Student: How does a binder grip a site where small nonpolar patches lie among acidic and basic side chains? That is the problem posed by this prevent-host-death protein from Amycolatopsis coloradensis.

The target sequence is: MLRTTTWVRLNWGDFKELTEKQKHLVVISNRGRLVAAAMPPDQWKAMATARGIDLARLIRKGDSAVKQGLAEALRDAARGMATVSENVYGKYDTLVIAPVSILDDTVREDYARQAKRAYAEARGPAVWWSGFRRDGRPGCLSV

The starting binder, a 113-residue nanobody, is: EVQLVESGGGVVQPGGSLRLSCVASRITYSLSFMAWYRQTPGNQRDWLATISRRGITSYADSVKGRFTVSRDNAKNTVYLQMNSLRPEDTALYYCRDLQRDYWGQGTLVTVSS

Predicted structure:
């Protein structure tokens, strides 16, 4: 599935539910461009192994540090470095934010087209920053 | 719209074998990084195996040595060969495109004497 960096930042709890509990792979875009792929650690390990990627070349951070430093994790993904998010109490991995090069070429191209289309359709100041209705009411999105 | 379609489920005795198949509903949809899961009532879907487009595989410990995932890219099909079946293998079996989040409808496997 596809989500923007803004959505991930504003909806961190829902993002963790999608990846950790529902086991989704979430492709992250910014301004219509793909920036990273987020997934459960086991799914990333399987994909990375299949591509011969060195599993020892990971950045490890606690969940709070990844949330607060999401922009850094996305920049690191653009440089080809995966970031592993860790539960600090249970000492287990919860999430991987990886380069989009982990995706098959055709899959990545499909997501890139979706991201460009979604950005073009959503372009305008009122859609992303407010949750405001066209009538100026705060905090509620409806029909 | 693309749908994944599982087939080959049925009733089999313990120690028996089944081969499951997974195809896409559209000929233009090329199967990518594929996985098999299973689900029992009241439980989460358990991962069983993955296969890359190039045929590189991985397995859950619970099925390693008994189950084999394979693919035929010319037929755009992924298979799960299940051998030495046990009653605890009774479940609904799903194929999934891991990178696109497509799921099949599932095929039922019942292992009973």

Tutor: It has to cover those patches while accommodating the polar groups beside them. With each chain numbered sequentially, not by an antibody scheme, the binder's CDR3 reaches from target K23 and H24 across M47 to V107 and D110. Binder F33 and I56 lie against the target helix bearing A50, and binder R53 pairs with target D104. All structures and binding verdicts here are computed, not measured. Each candidate is made from the best design so far, the template.

Student: What happens to affinity when R96K/R100Y is introduced into CDR3?

Tutor: Predicted affinity rises, and this candidate becomes the template. Binder K96 keeps arginine's hydrogen bond to the backbone of target K23. Binder Y100 still rests on target V107, and replaces a salt bridge to D110 with packing and a hydrogen bond. Binder L98 and Q99 also gain hydrogen bonds to target Q43 and D104, respectively. This comparison alone cannot divide the credit between the mutations.

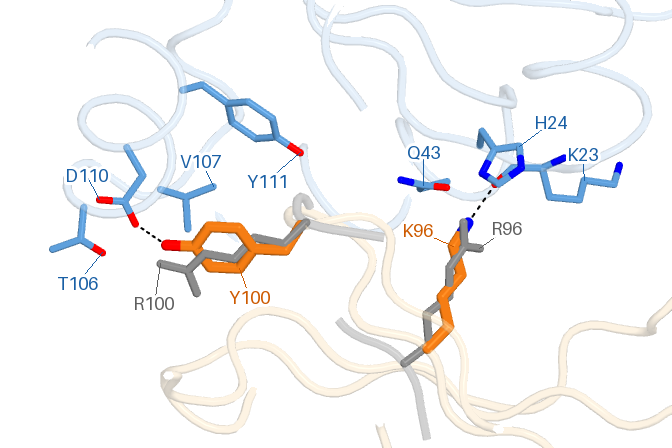
R96K/R100Y near target K23, V107 and D110, with old side chains gray, new ones orange and target residues blue. Here and below, any dashes link polar atoms that lie close in one sampled model; the discussion ignores those that don't recur across predictions.

Student: Were the binder to carry L98F, how would it fare?

Tutor: Likely on par with the template, which stays. Phenylalanine preserves this CDR3 position's packing and backbone hydrogen bond with target Q43 and also reaches M47, but the added contact brings no clear predicted benefit.

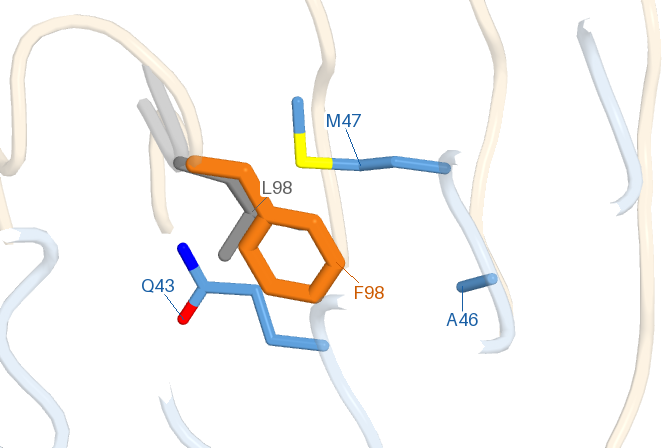
L98F beside target Q43, A46 and M47.

Student: Is I56F/Q99N a gain-of-affinity change?

Tutor: No, it sharply reduces predicted affinity. In CDR2, F56 touches target T49 as well as A50. In CDR3, N99 keeps the hydrogen bonds to target D104 but loses glutamine's packing against M47 and L103 and its backbone hydrogen bond to Y111. The shorter amide may fill this site poorly, although either mutation could be responsible.

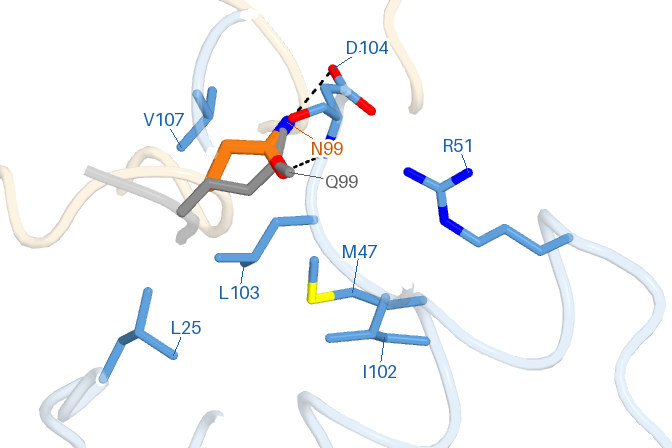
Q99N among target M47, L103, D104 and V107.

Student: Would you classify Y100T as enhancing, neutral or detrimental?

Tutor: Detrimental, by prediction. Tyrosine covers target V107 and hydrogen-bonds to D110, whereas threonine only grazes Y111. Despite new contacts from CDR1, the links from binder R53 to target D104 and binder K96 to target K23 also go. Threonine has a hydroxyl too, but presumably lacks the reach to replace tyrosine.

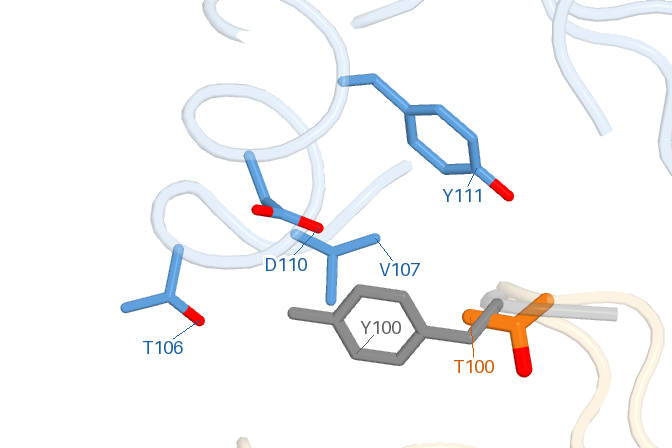
Y100T near target V107, D110 and Y111.

Student: Is complex formation favoured or disfavoured by D101L?

Tutor: Disfavoured in the model. This CDR3 aspartate hydrogen-bonds to target H24 and the backbone of L25. Leucine leans on target M1 and H24, but its side chain can make neither bond, and binder K96 and L98 lose hydrogen bonds as well. Nonpolar contact seems a poor exchange here.

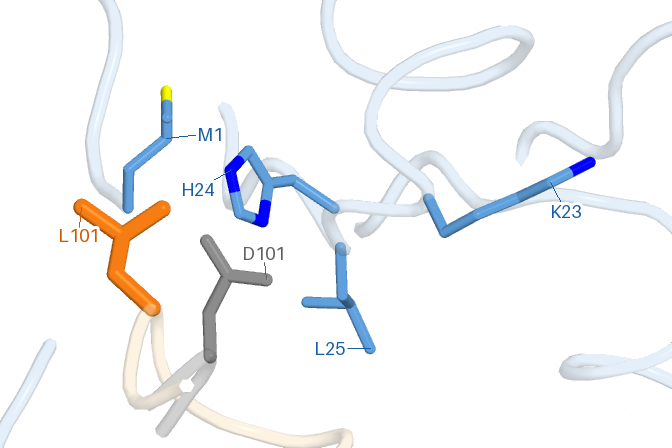
D101L beside target M1, H24 and L25.

Student: What does F33Y, in CDR1, do to affinity?

Tutor: Predicted affinity falls. Both rings sit against target M47 and A50, while target Q43 trades a hydrogen bond with binder L98 for one with binder Y37. A hydroxyl can be costly to bury near nonpolar groups, but the contacts give no clear explanation.

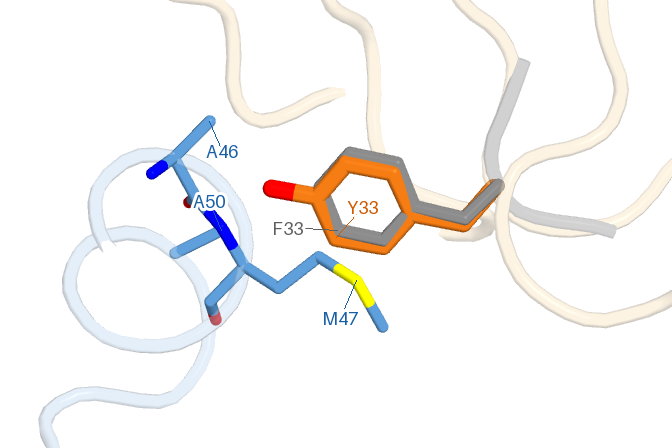
F33Y next to target A46, M47 and A50.

Student: How would the binder fare with Y100R, restoring the original residue?

Tutor: Likely worse than the template. Arginine still touches target V107 and recovers the salt bridge to D110, but tyrosine's packing on that aspartate goes, as does the hydrogen bond from binder L98 to target Q43. Because binder K96 remains, this isolates position 100: the predictions prefer tyrosine even to a complementary charge.

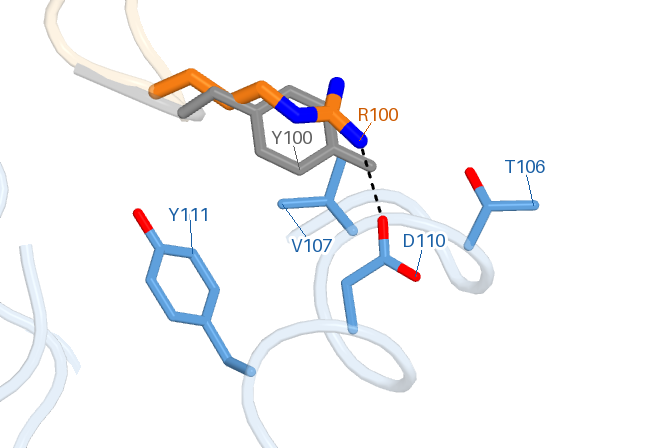
Y100R near target V107, D110 and Y111.

Student: Does F33V bring a gain in affinity?

Tutor: No, predicted affinity is about unchanged, and the template keeps F33. Valine gives up the ring's packing against target M47 and A50, while binder S52 now meets A50. Apparently the ring is dispensable, even though adding a hydroxyl to it is unfavourable.

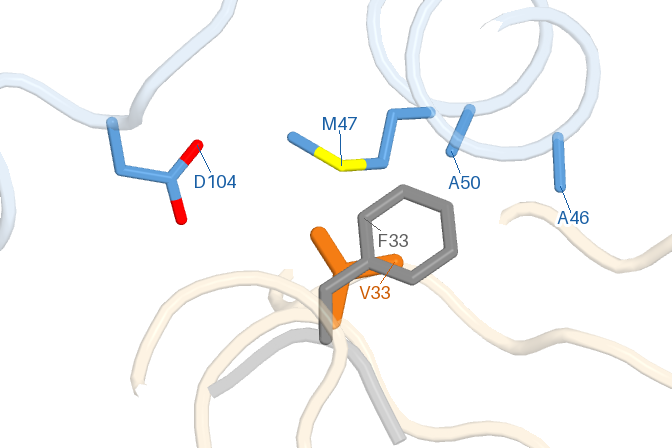
F33V with target M47, A50 and D104.

Student: How would you classify Q99M/Y100V?

Tutor: Detrimental to predicted affinity. Binder M99 lies against target L25, V107 and Y111, but gives up glutamine's hydrogen bonds to D104 and Y111 and its packing on M47 and L103. Binder V100 loses tyrosine's hold on target V107 and D110 and scarcely reaches H24. Contacts shift elsewhere too, and the salt bridge from binder R53 to target D104 breaks. Both the lost polar bonds and the missing ring could contribute, and their effects cannot be separated here.

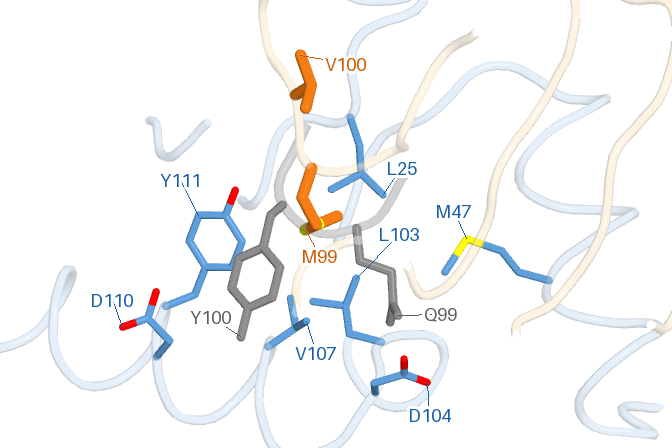
Q99M/Y100V among target L25, D104, V107, D110 and Y111.

Student: Does K96E favour or disfavour the complex?

Tutor: It strongly disfavours it in the prediction. Lysine donates a hydrogen bond to the backbone of target K23, which a charged glutamate side chain cannot do, and the charge is reversed too. That is only a plausible explanation, since this candidate cannot be placed reliably on the target and its contacts are unknown.

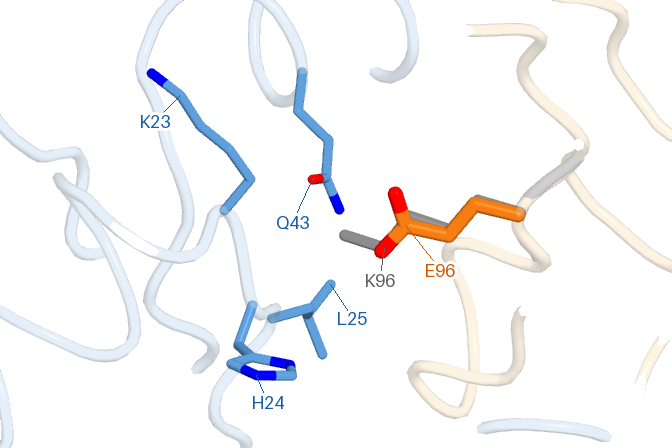
K96E laid onto the template's pose, near target K23, H24 and Q43.

Student: What happens to affinity with S58N, in CDR2?

Tutor: It holds about steady, as modelled, so the template stands. Asparagine, like serine, only brushes target A46. Target Q43 again switches its hydrogen bond from binder L98 to binder Y37, so that switch need not signal a loss.

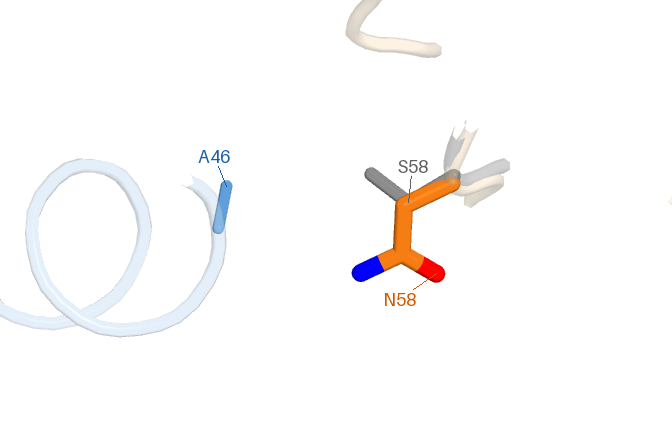
S58N beside target A46.

Student: Were the binder to carry D101N, how would it compare?

Tutor: It is predicted to do better, and D101N joins R96K/R100Y in the template. Asparagine gives up the hydrogen bond to target H24 but stays against that residue, keeps the bond to the L25 backbone and adds packing on L25. Binder Y100 also gains contact with target Y111. A neutral amide is generally cheaper to bury than a carboxylate, which may allow a closer fit.

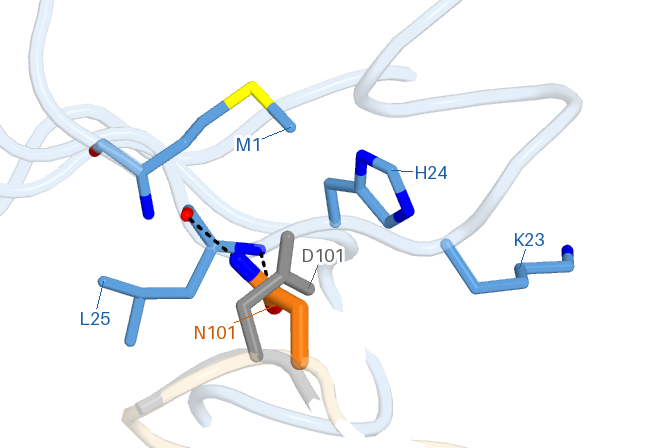
D101N near target K23, H24 and L25.

Student: Is S52R a gain-of-affinity mutation?

Tutor: No, it reduces predicted affinity. This CDR2 serine hardly reaches target A50. Arginine lies against it, bonds to its backbone and forms a salt bridge with target D104. However, binder R53 loses its own bridge to D104, and the new positive charge sits close to target R51. The candidate seems to swap one salt bridge for another while adding repulsion.

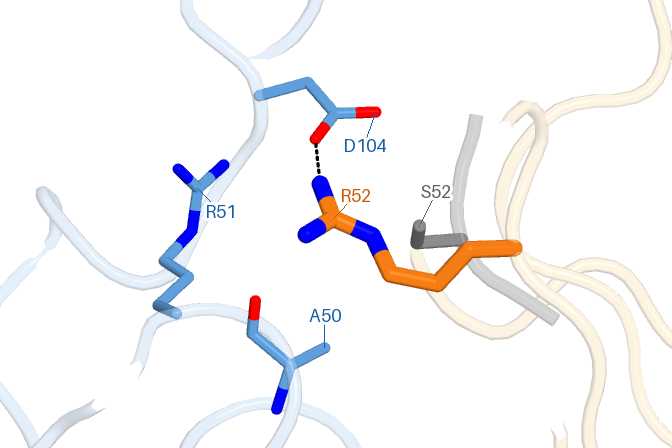
S52R among target A50, R51 and D104.

Student: Is Y100W enhancing, neutral or detrimental?

Tutor: Neutral by prediction, and tyrosine stays. Tryptophan covers target V107 and Y111 as tyrosine does, and rests against D110 without the hydrogen bond. This suggests that a broad aromatic face matters more than that particular bond.

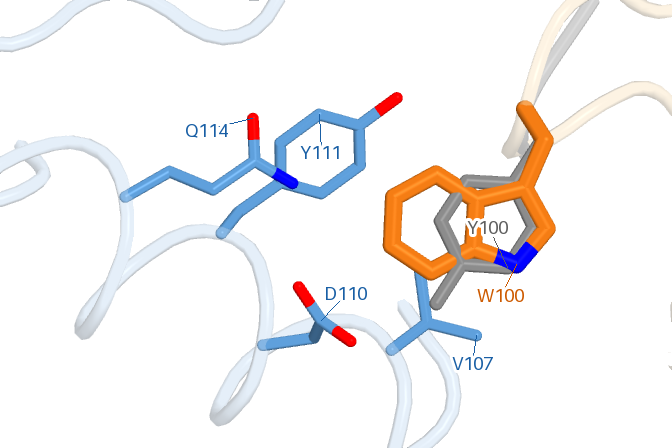
Y100W near target V107, D110 and Y111.

Student: Is complex formation favoured or disfavoured by R53S?

Tutor: Neither, in the model, so the template retains R53. Serine replaces this CDR2 residue's salt bridge to target D104 with a hydrogen bond, and binder L98 slips off target M47. A small polar partner for the aspartate appears sufficient.

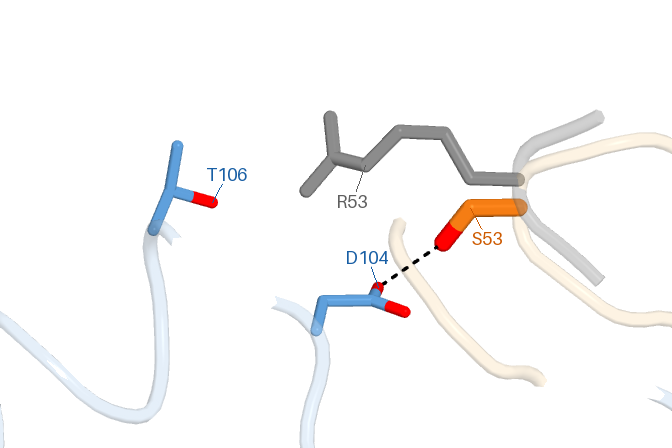
R53S beside target D104 and T106.

Student: How does affinity respond to Y100D?

Tutor: Predicted affinity falls steeply. The ring's packing on target V107 and Y111 and its hydrogen bond to D110 disappear, leaving a glancing contact with Y111. Aspartate also brings negative charge toward target D110, which may compound the lost coverage.

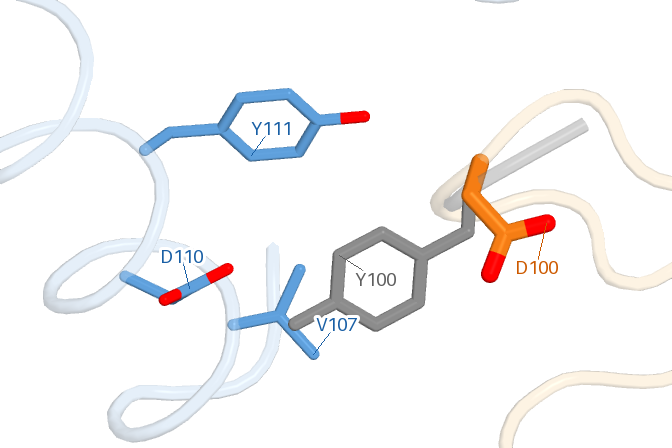
Y100D near target V107, D110 and Y111.

Student: How would a candidate carrying S58V fare?

Tutor: It is expected to bind better, and the mutation enters the template. Where serine only skims target A46, valine settles against both A46 and T49. Binder F33 gains contact with target R51, and the binder's framework W47 with target D42. Since asparagine makes little difference here, a compact nonpolar side chain seems to be what suits this helix face.

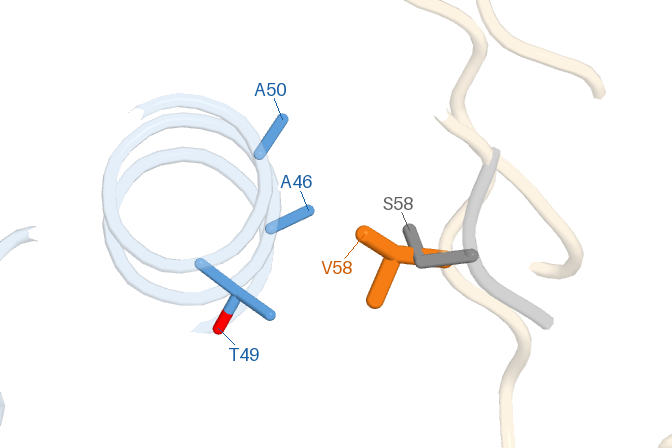
S58V beside target A46, T49 and A50.

Student: Does N101Q bring a gain in affinity?

Tutor: No, it lowers predicted affinity. Glutamine touches target M1 and H24 but loses the packing on L25 and the bond to its backbone. Hydrogen bonds from binder K96 to target K23 and binder L98 to target Q43 go too. The extra methylene probably carries the amide past its partner.

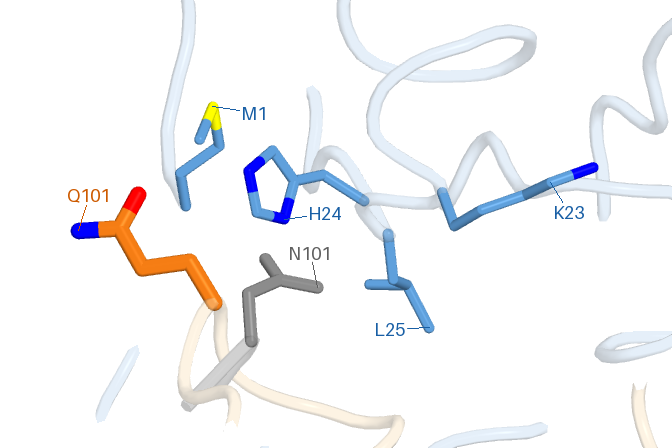
N101Q near target M1, H24 and L25.

Student: Which design comes out best overall?

Tutor: The one carrying S58V/R96K/R100Y/D101N. It is predicted to bind far better than the starting nanobody, with a confidently modelled interface.

Its sequence is: EVQLVESGGGVVQPGGSLRLSCVASRITYSLSFMAWYRQTPGNQRDWLATISRRGITVYADSVKGRFTVSRDNAKNTVYLQMNSLRPEDTALYYCKDLQYNYWGQGTLVTVSS

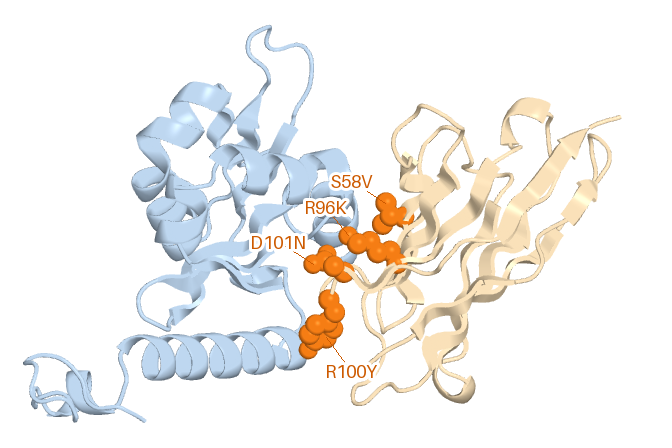
The final complex, with the target pale blue, the binder pale orange and the side chains of S58V/R96K/R100Y/D101N as orange spheres.

Student: So what does this target want from a binder?

Tutor: The predictions favour an interface carried largely by CDR3. Binder position 100 does best with tyrosine or tryptophan over target V107, D110 and Y111. Position 101 suits asparagine, a short neutral amide that bonds to the backbone of target L25. Position 96 suits a positively charged donor such as lysine facing the backbone of target K23. Binder Q99 seems worth keeping, though its replacements come only in paired mutations. In CDR2, valine at 58 adds nonpolar contact with target A46 and T49.

There is latitude for L98F, F33V or R53S, each taken singly. The predictions argue against small or charged residues at binder position 100, leucine or glutamine at 101, glutamate at 96, tyrosine at 33 and arginine at 52, next to the target's own R51.